Scientist: The surface our binder covers spans helices and strands of a Campylobacter YafQ family toxin, from a type II toxin-antitoxin system. The binder is a 92-residue minibinder.

The target is: MGFKKINKVVTELQSQDELSPSIKDHPLIGNLKDYRECHIFGDLIIIYQRDDESLTLYRIGRHQDLFKNY

The starting design is: MSVRTRLKQIISWMYAFAENGNSKDEKKAAKKLAEIKKIFKGKISKKDIKKVEKILKKIRKLVKKIKDKEIREIYLEFLNEIISVFKELLNQ

Colleague: Every structure and outcome here is computed, not measured. Binder helix 1 lies across target F3, V10, L57 and I60, while helix 4 meets the target's N-terminus. Each candidate is made from, and compared with, the best design so far, the parent.

Scientist: Should E77D with F78N be considered a downgrade from the start?

Colleague: Yes, a predicted downgrade. Binder E77 hydrogen-bonds to the backbone of target M1, G2 and F3, and binder F78 rests against target F3 and I6. The candidate has no reliable placement. Shorter reach or lost hydrophobic contact could be responsible.

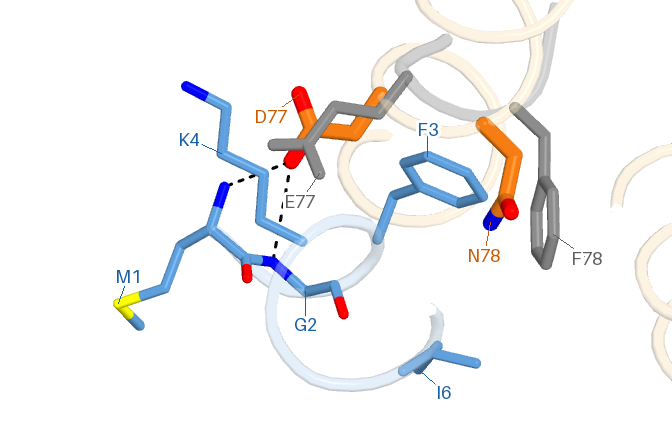
E77D and F78N near target M1, G2, F3 and I6, with old side chains gray, new ones orange and target residues blue. Here and below, any dashes link polar atoms that lie close in one sampled model; the text counts only contacts that most of the models share.

Scientist: Is binding worse or better with E19L and N22K?

Colleague: Better, as modelled, and this becomes the parent. Binder E19 has no stable partner, whereas L19 leans on target R59. Binder N22 hydrogen-bonds to target D65 and K68, which K22 only grazes. Binder A16 also gains contact with target R59 and a backbone hydrogen bond to I60. Neither replacement can be credited alone.

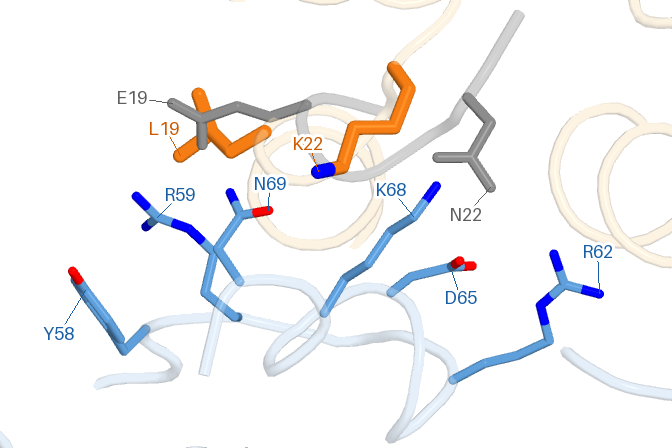
E19L and N22K near target R59, D65 and K68.

Scientist: Does W13M retain, exceed or fall short of the parent's binding?

Colleague: It is predicted to exceed it, and is kept. Methionine preserves tryptophan's contacts with target N7, V10 and L57 but leaves F3. Binder Q9 now reaches target V10, and binder K22 forms a salt bridge with target D65. The slimmer side chain may let the helix settle better.

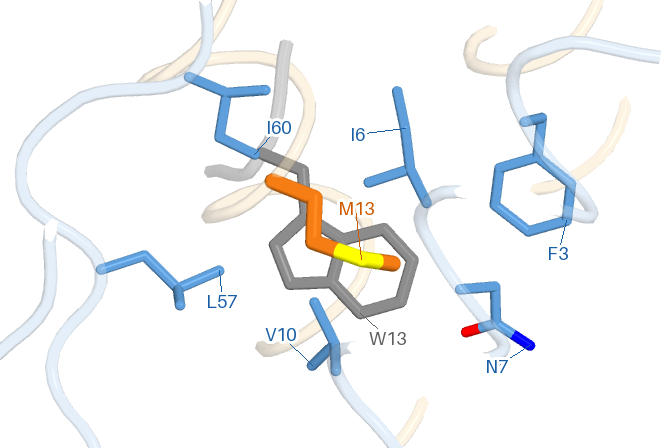
W13M among target F3, N7, V10 and L57.

Scientist: With M13E, does the binder become less sticky?

Colleague: No, about equally sticky in the prediction, so M13 stays. Glutamate still meets target N7, V10 and L57, adds I6, and hydrogen-bonds to N7. That bond may offset the cost of placing a charge beside hydrophobic residues.

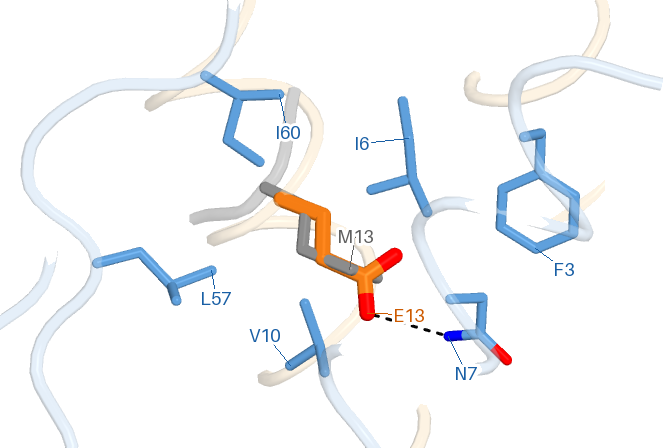
M13E among target I6, N7, V10 and L57.

Scientist: Is A16K with N20D a neutral change?

Colleague: No, it is predicted to be highly detrimental. Binder A16 nestles against target L57, R59 and I60, and binder N20 touches target L66. The candidate cannot be positioned with any certainty, and either new charge could be at fault.

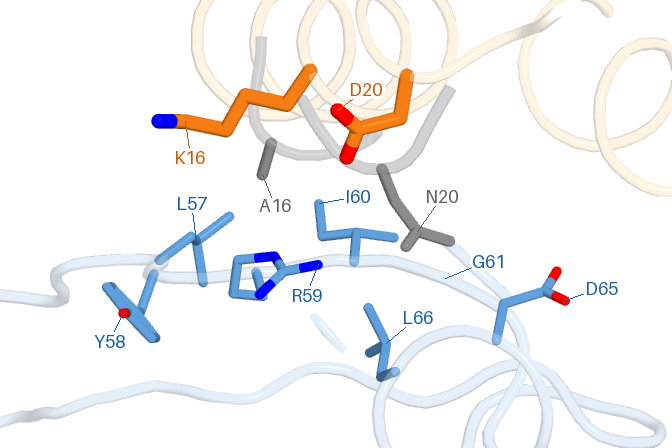
A16K and N20D near target L57, R59, I60 and L66.

Scientist: Estimate whether A16E alone improves, impairs or maintains binding.

Colleague: It is expected to impair it severely. Alanine's close fit against the target strand gives way to an uncertain arrangement. Although target R59 is nearby, this spot probably cannot accommodate a partly buried carboxylate.

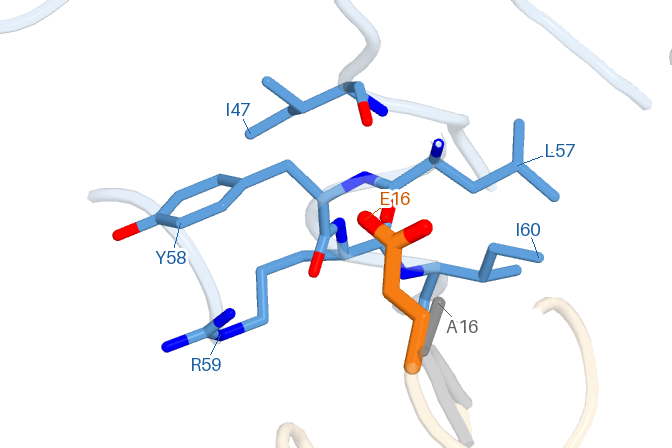
A16E, overlaid on the parent's pose, near target L57, R59 and I60.

Scientist: Would A16I be a downgrade?

Colleague: No, essentially a lateral move in the model, and A16 stays. Isoleucine touches the same target L57, R59 and I60, without the backbone hydrogen bond. Binder M13 loses target N7 and L57, while binder D68 gains a salt bridge to target R62. Some uncharged bulk seems tolerable.

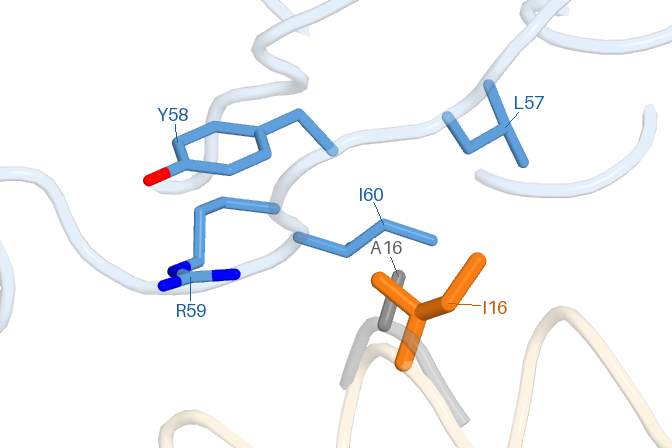
A16I beside target L57, R59 and I60.

Scientist: Is binding worse or better with L19A?

Colleague: Neither; predicted binding is about unchanged, and L19 stays. Alanine contacts target R59 as leucine does, suggesting that a large side chain is unnecessary here.

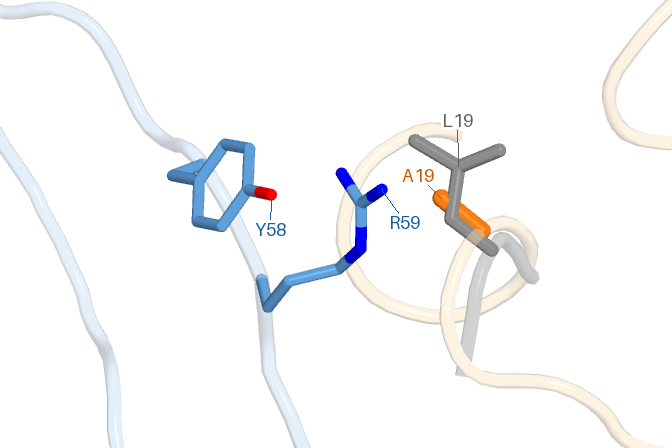
L19A beside target Y58 and R59.

Scientist: Does A16S retain, exceed or fall short of the parent's binding?

Colleague: It roughly retains it, as computed, so the parent stands. Serine hydrogen-bonds to the backbone of target I60 and still touches that residue, but gives up alanine's contacts with target L57 and R59. A small polar group may be acceptable because it finds a partner.

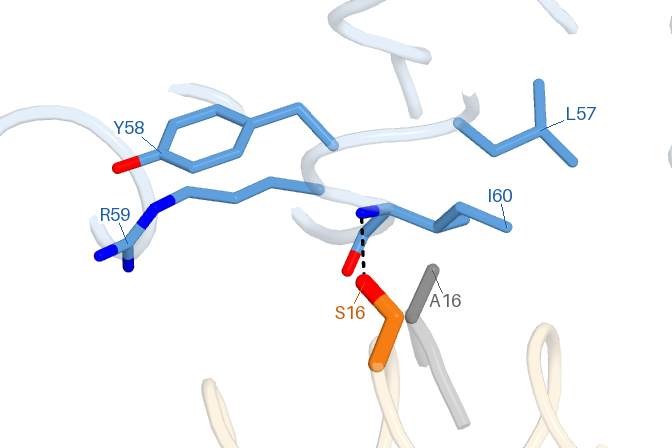
A16S beside target L57, R59 and I60.

Scientist: With F17I and I71K, does the binder become less sticky?

Colleague: No, it is predicted to become stickier, and both carry forward. Binder I17 meets target I60 as phenylalanine does, and position 71 has no lasting contact either way. Binder M13 gains target I60, and binder N20 gains target D65, but these shifts do not clearly explain the improvement.

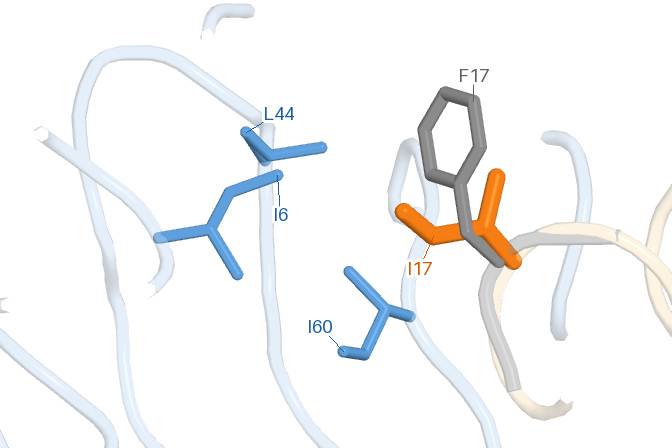
F17I near target I6, L44 and I60.

Scientist: Is N20G neutral as far as binding goes?

Colleague: No, it is modelled as beneficial, and joins the parent. Asparagine rests against target D65 and L66, whereas glycine only skims that area. Binder K22 now lies against target D65. Removing the side chain may relieve crowding or let the end of the helix turn more easily.

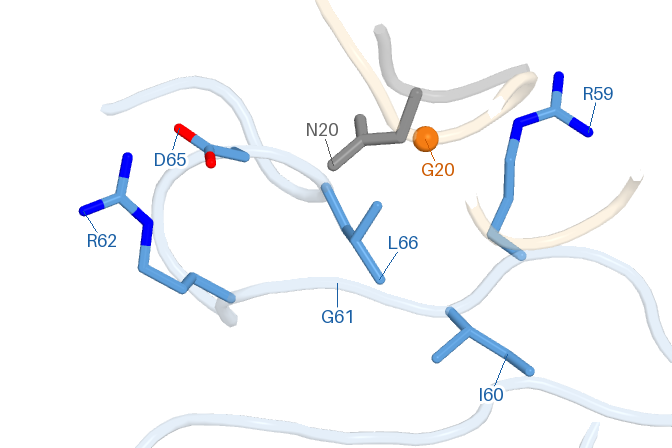
N20G near target R59, I60, D65 and L66.

Scientist: Estimate whether I10K, A16E, L19Y and K22N together improve, impair or maintain binding.

Colleague: They are expected to impair it greatly. In the parent, these positions engage target F3, the L57 to I60 stretch, and D65; the candidate has no dependable bound arrangement. A16E is a likely contributor, given its earlier effect alone, though the others may add to it.

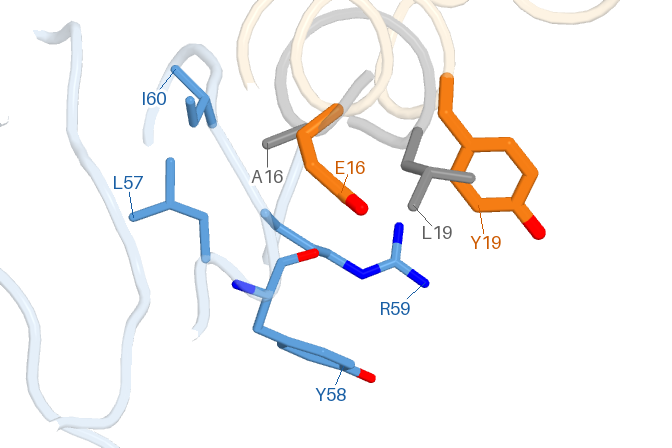
A16E and L19Y near target L57, Y58, R59 and I60.

Scientist: Should I10P count as a downgrade?

Colleague: Yes, a large predicted one. Isoleucine touches target F3 and proline does not. Binder E81 also loses that residue, and binder E77 loses its hydrogen bond to it. Proline lacks a backbone NH, so it probably distorts helix 1 as well.

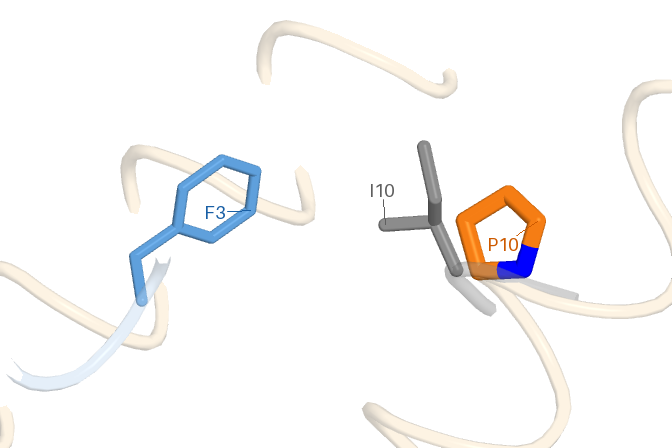
I10P near target F3.

Scientist: Is binding worse or better with I17F, K71F, S84K and E88K?

Colleague: Better by prediction, and all four are kept. Unlike lysine, binder F71 reaches target L44 and R62. Position 17 still meets target I60, while 84 and 88 make no stable contact before or after. The new aromatic contact is a plausible cause, but it is not isolated.

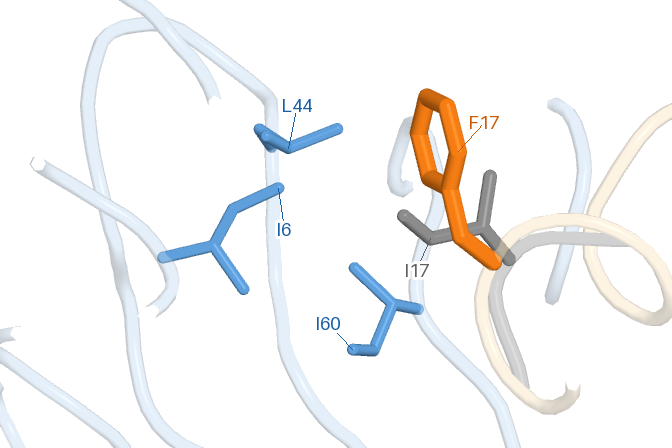
I17F near target I6, L44 and I60.

Scientist: Does a candidate with M1Q, M13L, F17G and F71M retain, exceed or fall short of the parent's binding?

Colleague: It is predicted to fall far short. Binder G17 only brushes target I60, and binder M71 keeps target L44 but loses R62. Binder L13 holds target V10 and L57 and adds I6, while position 1 remains marginal. Glycine may leave a gap and loosen the helix, though the blame cannot be apportioned.

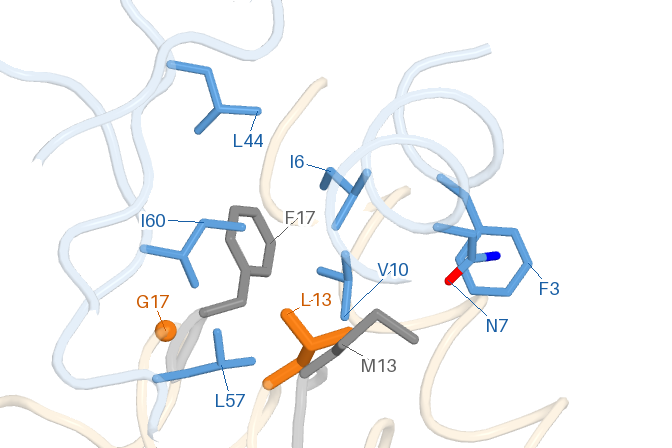
M13L and F17G near target I6, V10, L57 and I60.

Scientist: With K22R, does the binder become less sticky?

Colleague: No, about equally sticky as modelled, so K22 stays. Arginine keeps lysine's contact with target D65 and hydrogen-bonds to its backbone, but also approaches the positive target K68. The two effects may cancel.

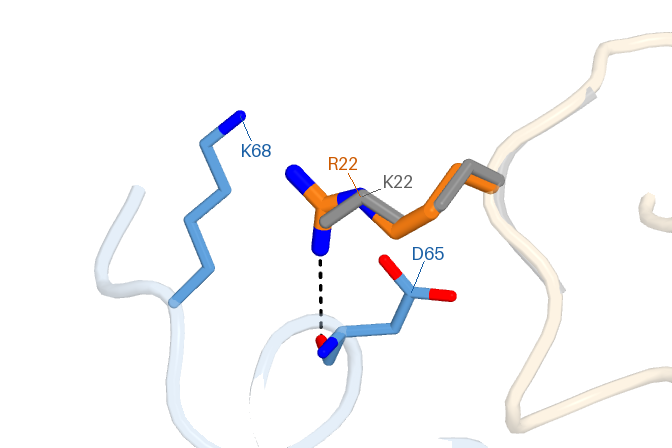
K22R beside target D65 and K68.

Scientist: Which design is best overall?

Colleague: The current parent, predicted to be far better than the start, with a confidently modelled interface. It carries W13M, E19L, N20G, N22K, I71F, S84K and E88K.

Its sequence is: MSVRTRLKQIISMMYAFALGGKSKDEKKAAKKLAEIKKIFKGKISKKDIKKVEKILKKIRKLVKKIKDKEFREIYLEFLNEIIKVFKKLLNQ

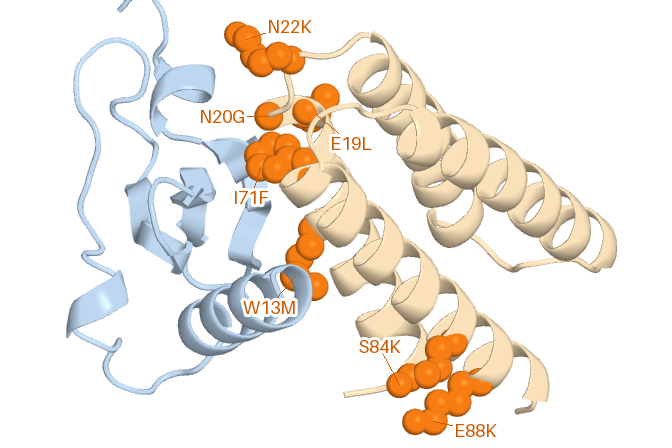
The final complex, with the target pale blue, the binder pale orange and side chains that differ from the start as orange spheres.

Scientist: What does this target want from a binder?

Colleague: The predictions favor a helix lying close against target L57, R59 and I60, with an uncharged residue at binder position 16 (alanine, serine or isoleucine) and a substantial hydrophobic one at 17 (phenylalanine or isoleucine). At 13 they prefer methionine to tryptophan, with glutamate about as good as methionine. Leucine or alanine serves at 19, glycine at 20, and lysine or arginine at 22, beside target D65.

On helix 4, the favored design keeps E77 bonded to the target's N-terminal backbone, F78 against target F3 and I6, and F71 against target L44 and R62, although that evidence comes from combined replacements. The predictions argue against glutamate at 16 and proline at 10. Less certainly, because each comes with other changes, they also disfavor lysine at 16, glycine at 17, aspartate at 20, and shorter polar side chains at 77 and 78.